# Nanobody design against ribosomal protein uS10

Target, small ribosomal subunit protein uS10: MAKQKIRIRLKAYDHRILDQSAEKIVETAKRSGASVSGPIPLPTEKSVYTILRAVHKYKDSREQFEMRTHKRLIDIVNPTPQTVDALMRLDLPSGVDIEIKL

Starting nanobody: EVQLVESGGGLVKPGGSLRLSCAASGFEFSLYPMAWFRQAPGKEREFVSAIRPSGSTEYARSVKGRFTISRDNAKNSLYLQMNSLRAEDTAVYYCAASNRIRARYTEEYFDYWGQGTLVTVSS

Predicted structure:
């Protein structure tokens, strides 16, 4: 019988709320009796936007804006329905995107 | 391969009852939040009811008190008992499963869908 595993991907622009959320997820899963692997940092995604502005009659100017998406991976091994329910009820900051894969 | 297969639809008179079933396979059913959605002709698909892995339930306001969602984890089956049916309940009913831990009950949060079963409430 293959062991059941939940793979959780967390994404956020703010790495601090991401790490706090990952810690809460790990603690919650362990409390339900499941085993946990991670959180593992995944490569940060960057989006760079260049805006060309003509704000001066003699010169153009440029500004660059960078958005970083931080990511974490958590594996929960042998979860129960109670594990999933507890994770669904967990109070996490807005701005953290959570994806569960079985 | 994930499969959701609805059954139990049909024609029923107003005030009648009907029980929908959804057979699930290809995943650990007991761990997934499950839901029913419906789509009436000319309308967008709308939420009907949801049930969490532990058994807690939620209902759209329009069906609360008349519909009962349930699951049987041993049979990998989801059910919707529909009582006091009305003409406005006429729709194709879909079984859905979410693989998101913080799913909202809108269709973009559900990744697996059945083909639907038609319920017609008519005199």
């Amino acid at each position: 019988m293959a062991k059941q595993k939940i793979r959780i991907r967390l994404k956020a622009y703010d790495h601090r709320i991401l790490d706090q959320s990952a810690e809460k997820i790990v603690e919650t899963a362990k409390r339900s009796g499941a085993s946990v692997s991670g959180p593992i940092p995944l490569p940060t995604e960057k989006s760079v936007y260049t805006i060309l502005r003509a704000v001066h009659k003699y010169k153009d100017s440029r500004e660059q804006f960078e958005m970083r998406t931080h990511k974490r991976l958590i594996d929960i091994v042998n979860p129960t329905p109670q594990t999933v329910d507890a994770l669904m009820r967990l109070d996490l900051p807005s701005g953290v995107d959570i994806e569960i894969k079985l | 391969e994930v499969q959701l297969v609805e059954s139990g639809g049909g024609l029923v008179k107003p005030g009648g009852s009907l029980r929908l079933s959804c057979a699930a396979s290809g995943f650990e059913f007991s761990l997934y939040p499950m839901a029913w959605f419906r789509q009436a002709p000319g309308k967008e698909r709308e939420f009907v009811s949801a049930i969490r892995p532990s058994g807690s339930t939620e209902y759209a306001r329009s069906v609360k008190g008349r519909f009962t969602i349930s699951r049987d984890n041993a049979k990998n089956s989801l059910y919707l008992q529909m009582n006091s049916l009305r003409a406005e309940d006429t729709a194709v009913y879909y079984c859905a499963a979410s693989n998101r831990i913080r799913a909202r009950y809108t269709e973009e949060y559900f990744d697996y869908w059945g083909q639907g079963t038609l319920v017609t409430v008519s005199s």

The site combined a helical face of the target, including Pro81, Val84, Asp85 and Met88, with the strand leading to its terminal Leu102. The nanobody's CDR1 and CDR2 loops met the helix, while CDR3 lay along the strand. Numbering is sequential in each chain and follows no antibody scheme. All structures and outcomes here were predicted by computation, and none came from an assay.

Each variant was compared with the template, the best design up to that point. Mutated residues always belong to the binder.

## Arg102Trp

Arg102 in CDR3 hydrogen-bonded to the backbone of target Leu90 and rested against target Leu92 and Ile98. Grafting tryptophan onto the template loosened its predicted grip. Of those partners, only Ile98 remained. Binder Asn99 also lost its backbone bond to target Ile100, suggesting that the bulky indole displaced the loop.

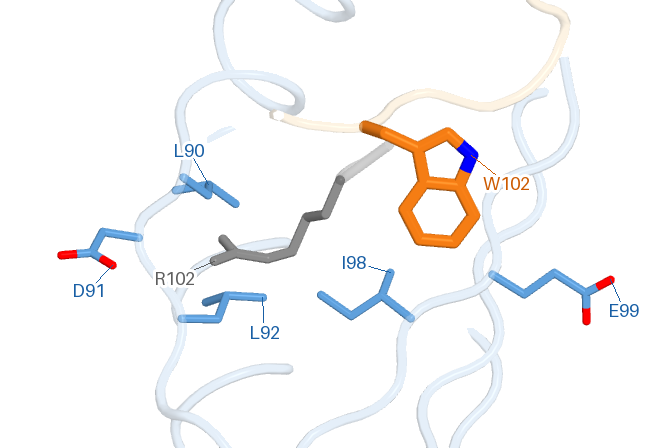
Arg102Trp, with the old side chain gray, the new one orange, and target residues including Leu90, Leu92 and Ile98 blue. The close-ups each come from a single predicted structure, whose polar contacts are dashed; the text goes by what most predictions agree on, which may be fewer bonds.

## Pro33Ser + Arg102Asn

Pro33 in CDR1 lay against target Met88, while Arg102 reached target Leu90. With both mutations, the complex was predicted to be less stable. No reliable binding pose emerged, and this variant alone could not separate the two effects.

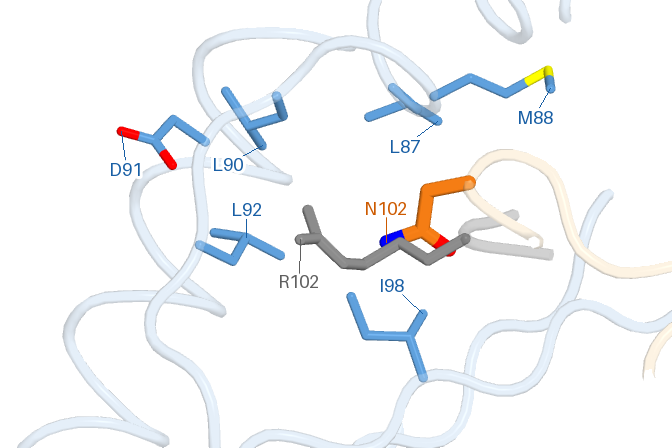
Arg102Asn overlaid on the template's pose, near target Leu90, Leu92 and Ile98.

## Leu31Lys

Leu31 in CDR1 nestled among target Gln4, Pro79, Thr80, Pro81, Val84 and Leu102. The computed verdict on lysine was strongly detrimental. The binder could not be placed with confidence, probably because a charge was costly to bury in this largely nonpolar patch.

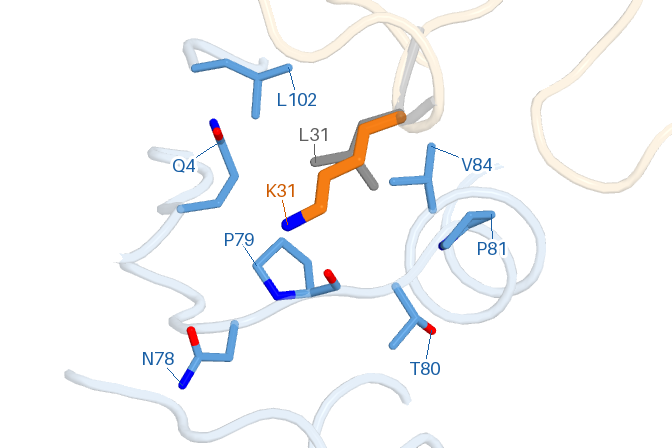
Leu31Lys overlaid on the template's pose, near target Gln4, Pro81 and Val84.

## Ser30Trp + Leu31Asn + Pro33Tyr

Ser30 grazed target Pro81, Leu31 filled the adjoining patch, and Pro33 met target Met88. Once all three were replaced, predicted affinity was far lower. The pose was uncertain. Polarity at position 31 or crowding by either aromatic ring could have been responsible.

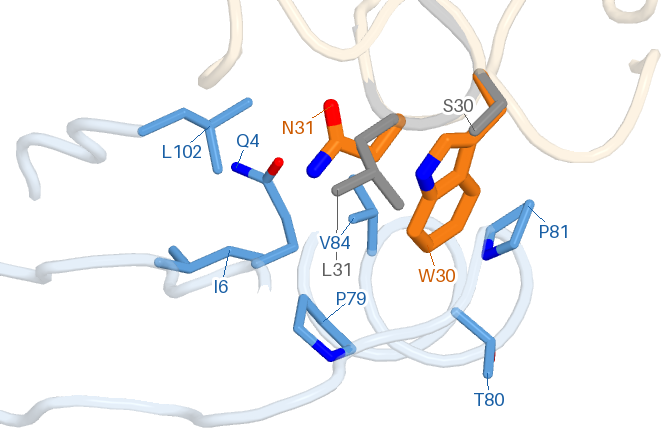
Leu31Asn and Ser30Trp overlaid on the template's pose, near target Pro79, Pro81 and Leu102.

## Ile101Gln

Ile101 in CDR3 sat between helix and strand, against target Leu87, Met88, Ile98 and Ile100. Introducing glutamine greatly weakened the modelled grip. No convincing complex formed, plausibly because an amide gave up water without finding polar partners in this hydrophobic groove.

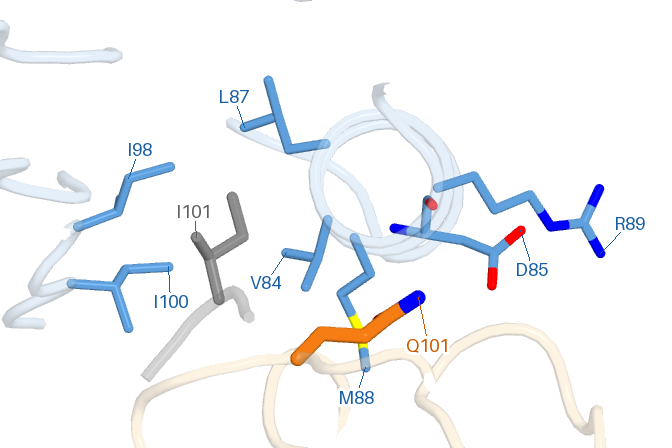
Ile101Gln overlaid on the template's pose, near target Leu87, Met88 and Ile100.

## Tyr32Phe + Arg102Tyr

Tyr32 in CDR1 leaned on target Leu102, and Arg102 bonded to the backbone of target Leu90. With these mutations, the complex was expected to be about as stable as before, so the template stayed. Phe32 kept its contact, while Tyr102 only brushed target Ile98. Neither the hydroxyl at 32 nor the arginine's bond appeared essential.

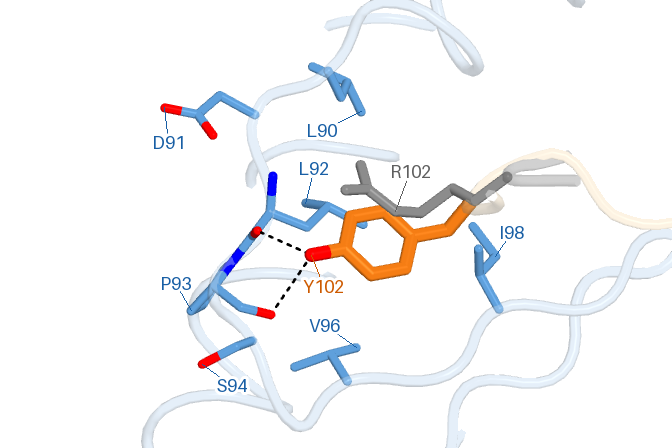
Arg102Tyr near target Leu90, Leu92 and Ile98.

## Arg102Asn

Arg102, which touched target Leu90, Leu92 and Ile98, was now changed to asparagine alone. The predicted effect was inconsequential, and the mutation was not kept. Asn102 made only glancing contact with target Met88 and Ile98. This tolerance implicated Pro33Ser, alone or in combination, in the earlier double variant's decline.

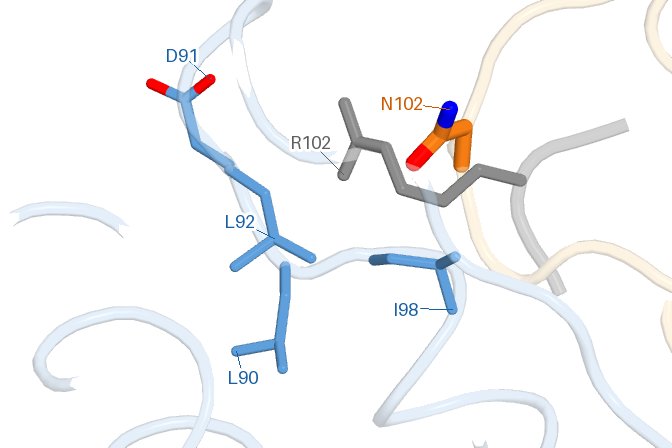
Arg102Asn near target Leu90, Asp91, Leu92 and Ile98.

## Ser30Asp + Arg52Asn

Ser30 skimmed target Pro81, while Arg52 in CDR2 lay on target Met88, close to the positive charge of target Arg89. With both mutations in place, predicted affinity was higher, and this became the template.

Asp30 settled against target Pro81, and Asn52 hydrogen-bonded to target Asp85 while still touching target Met88. Along the strand, binder Asn99 switched its backbone bond from target Ile100 to Leu102, and binder Ile101 gained one with target Ile100. Reduced repulsion and better strand pairing may have helped, but neither mutation was isolated.

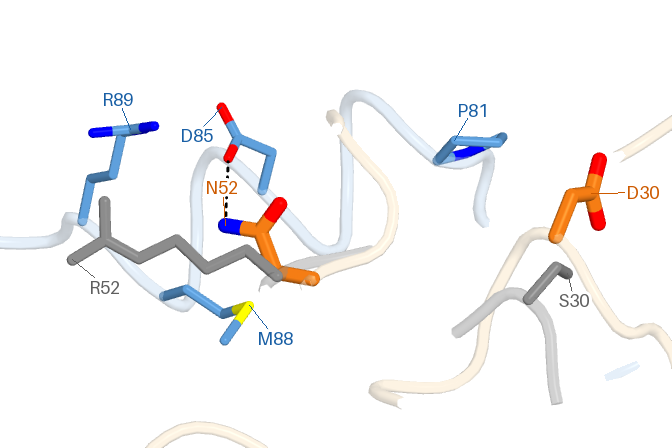
Arg52Asn and Ser30Asp with target Pro81, Asp85, Met88 and Arg89.

## Ser56Arg + Ser98Gly + Arg102Ala

Ser56 in CDR2 hydrogen-bonded to target Arg89, and Ser98 in CDR3 scarcely reached target Leu102. Arg102 now bonded to the backbones of target Leu87 and Leu90. Grafting in all three mutations improved the predicted grip, and they were carried forward.

Arg56 formed a salt bridge with target Asp85, though it also lay against the like-charged target Arg89. Gly98 and Ala102 hardly touched the target, while binder Tyr105 gained contact with target Met88. The salt bridge was a plausible contributor, but the credit could not be divided.

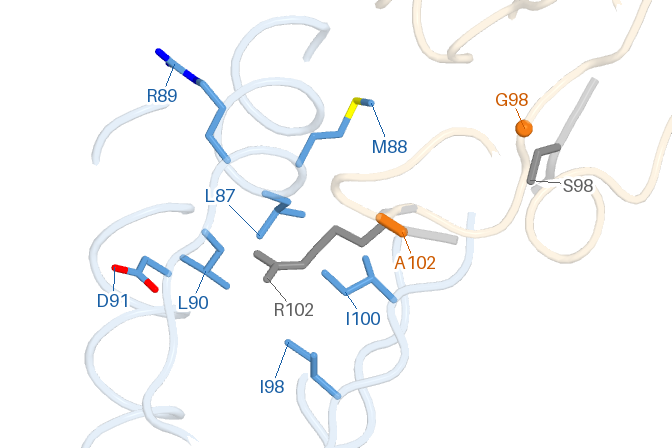
Arg102Ala and Ser98Gly with target Leu87, Met88, Leu90 and Ile100.

## Pro33Phe + Arg56Ile + Asn99Ser

Pro33 touched target Val84 and Met88, Arg56 paired with target Asp85, and Asn99 bonded to the backbone of target Leu102. With these replacements, the modelled complex was far less stable. It had no dependable pose. Crowding at 33 and removal of the salt bridge were both possible causes.

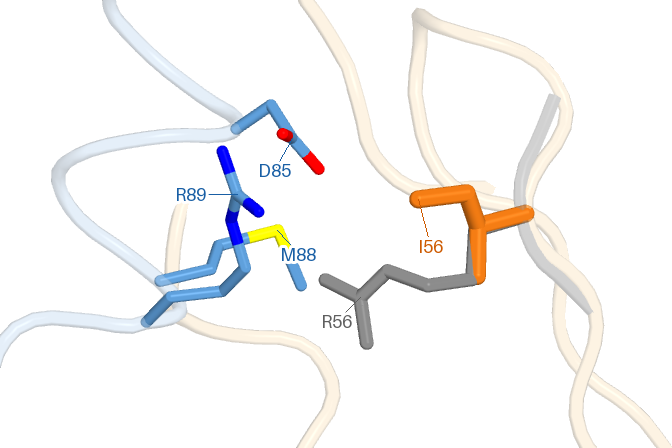
Arg56Ile overlaid on the template's pose, near target Asp85, Met88 and Arg89.

## Asn99Ser

Asn99 in CDR3 held target Leu102 backbone to backbone. The computed verdict on serine alone was neutral, leaving the template unchanged. The bond persisted, presumably because it needed no side-chain atoms, which pointed to the other mutations in the preceding variant.

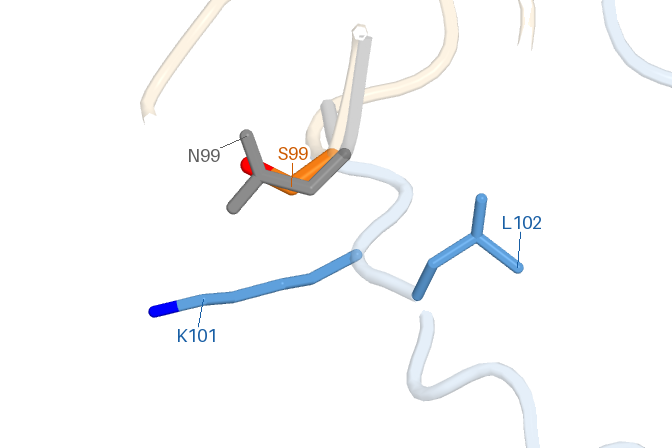
Asn99Ser beside target Lys101 and Leu102.

## Tyr32Asp

Tyr32 rested on target Leu102. Once aspartate took its place, predicted affinity fell steeply. No trustworthy pose was found. Since phenylalanine had been tolerated, the likely problem was trading an aromatic surface for a short, charged group beside leucine.

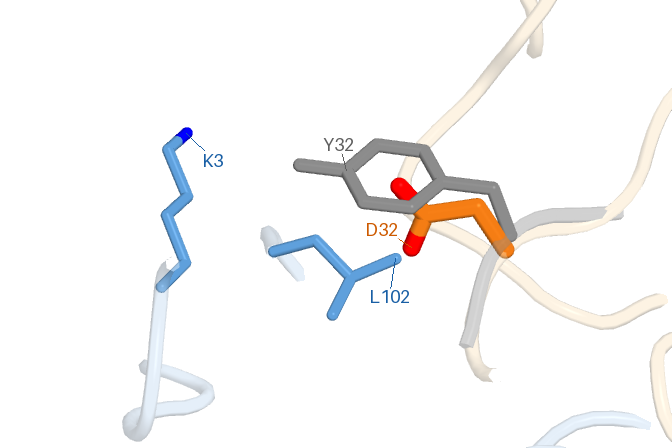
Tyr32Asp overlaid on the template's pose, near target Lys3 and Leu102.

## Asn52Arg + Ser54Gly + Asn99Ser

Asn52 and Ser54 both hydrogen-bonded to target Asp85, and Asn99 to target Leu102. Adding these mutations left the predicted grip about the same, and none was adopted. Arg52 again approached target Arg89, and binder Arg56 lost its salt bridge. Gly54 bonded to target Asp85 through its backbone, and Ser99 kept the strand bond. The contacts did not fully explain why the losses cost so little.

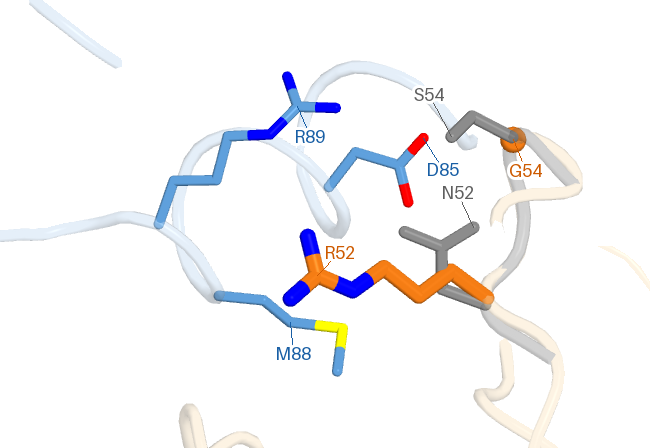
Asn52Arg and Ser54Gly with target Asp85, Met88 and Arg89.

## Ser54Val

Ser54 in CDR2 touched and hydrogen-bonded to target Asp85. With valine there, the complex was predicted to be more stable, making this the new template. Val54 gave up the bond but fitted against target Pro81, Gln82 and Asp85, and binder Arg56 added packing against that aspartate. Broader contact with the helix apparently outweighed the hydrogen bond.

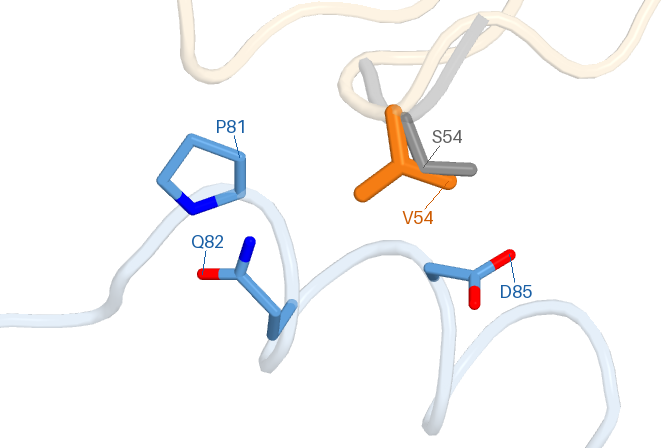
Ser54Val with target Pro81, Gln82 and Asp85.

## Val54Phe

Val54 sat against target Pro81, Gln82 and Asp85. Phenylalanine was computed to be severely detrimental. The binder's placement became uncertain, suggesting that a space that accepted glycine, serine and valine could not hold a ring.

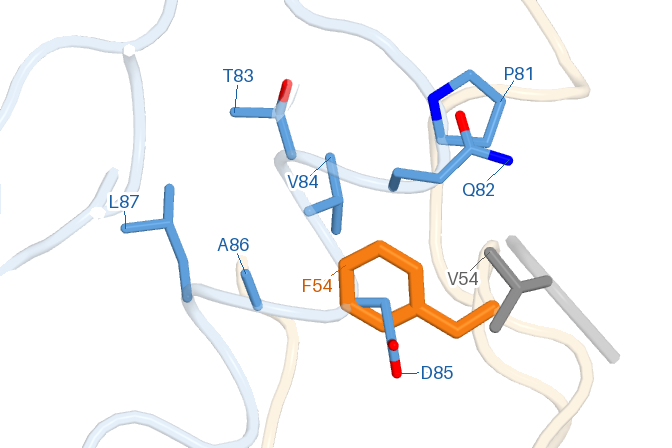
Val54Phe overlaid on the template's pose, near target Pro81, Gln82 and Asp85.

## Asn52Lys + Ile101Tyr

Asn52 bonded to target Asp85, while Ile101 contacted target Val84, Leu87, Met88, Ile100 and Leu102. Once both were mutated, expected affinity was much lower. No pose was well supported. Tyrosine may have overfilled the groove, although lysine could also have contributed.

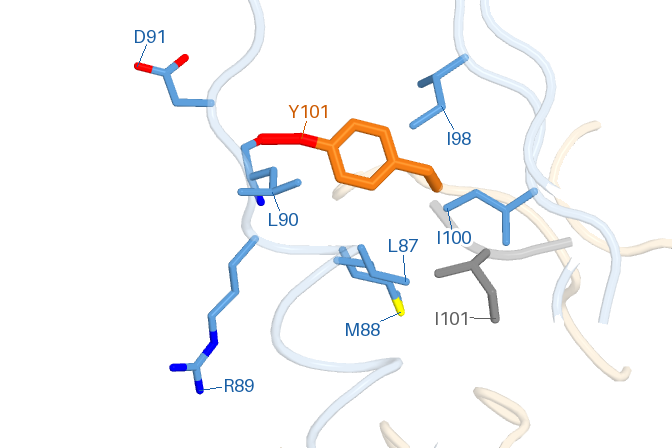
Ile101Tyr with target Leu87, Met88 and Ile100.

## Pro53Met + Val54Thr

Pro53 in CDR2 lay on target Pro81 and Val84, and Val54 on the same helix. Grafting in this pair sharply loosened the predicted grip. The complex could not be modelled reliably. Losing proline's rigidity, lengthening that side chain or adding polarity at 54 might each have disturbed the fit.

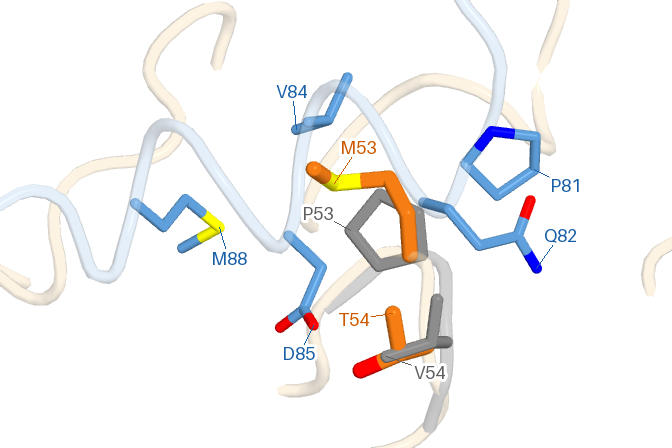
Val54Thr and Pro53Met overlaid on the template's pose, near target Pro81, Val84 and Asp85.

## Ser30Asp + Arg52Asn + Ser54Val + Ser56Arg + Ser98Gly + Arg102Ala

The best design overall carried these six mutations. It was predicted to bind far better than the starting nanobody, with a confidently modelled interface.

Final sequence: EVQLVESGGGLVKPGGSLRLSCAASGFEFDLYPMAWFRQAPGKEREFVSAINPVGRTEYARSVKGRFTISRDNAKNSLYLQMNSLRAEDTAVYYCAAGNRIAARYTEEYFDYWGQGTLVTVSS

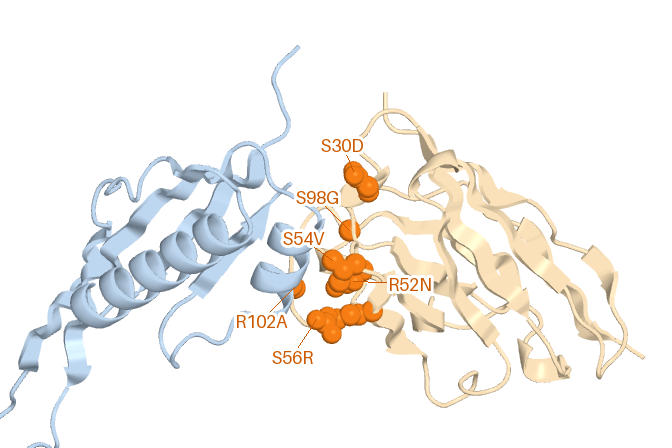
The final complex, with the target pale blue, the binder pale orange and the changed side chains as orange spheres.

## What uS10 wanted from a binder

The predictions favored a nonpolar core: binder Leu31 beside target Pro81, an aromatic ring at binder position 32 against target Leu102, and binder Ile101 between helix and strand. They also favored keeping binder Pro33 and Pro53, although these were only replaced alongside other mutations. Binder positions 99 and 101 paired with the target backbone, and 99 accepted either asparagine or serine.

Against the helix, compact valine was preferred at binder position 54, the only gain traced to a single mutation. Binder Asn52 and Arg56 supplied polar partners for target Asp85, though neither bond appeared indispensable. Binder position 102 did not need arginine.

The predictions disfavored charged or polar replacements at binder positions 31, 32 and 101, phenylalanine at 54 and tryptophan at 102. Overall, they favored close-fitting nonpolar side chains with the CDR3 backbone pairing left intact.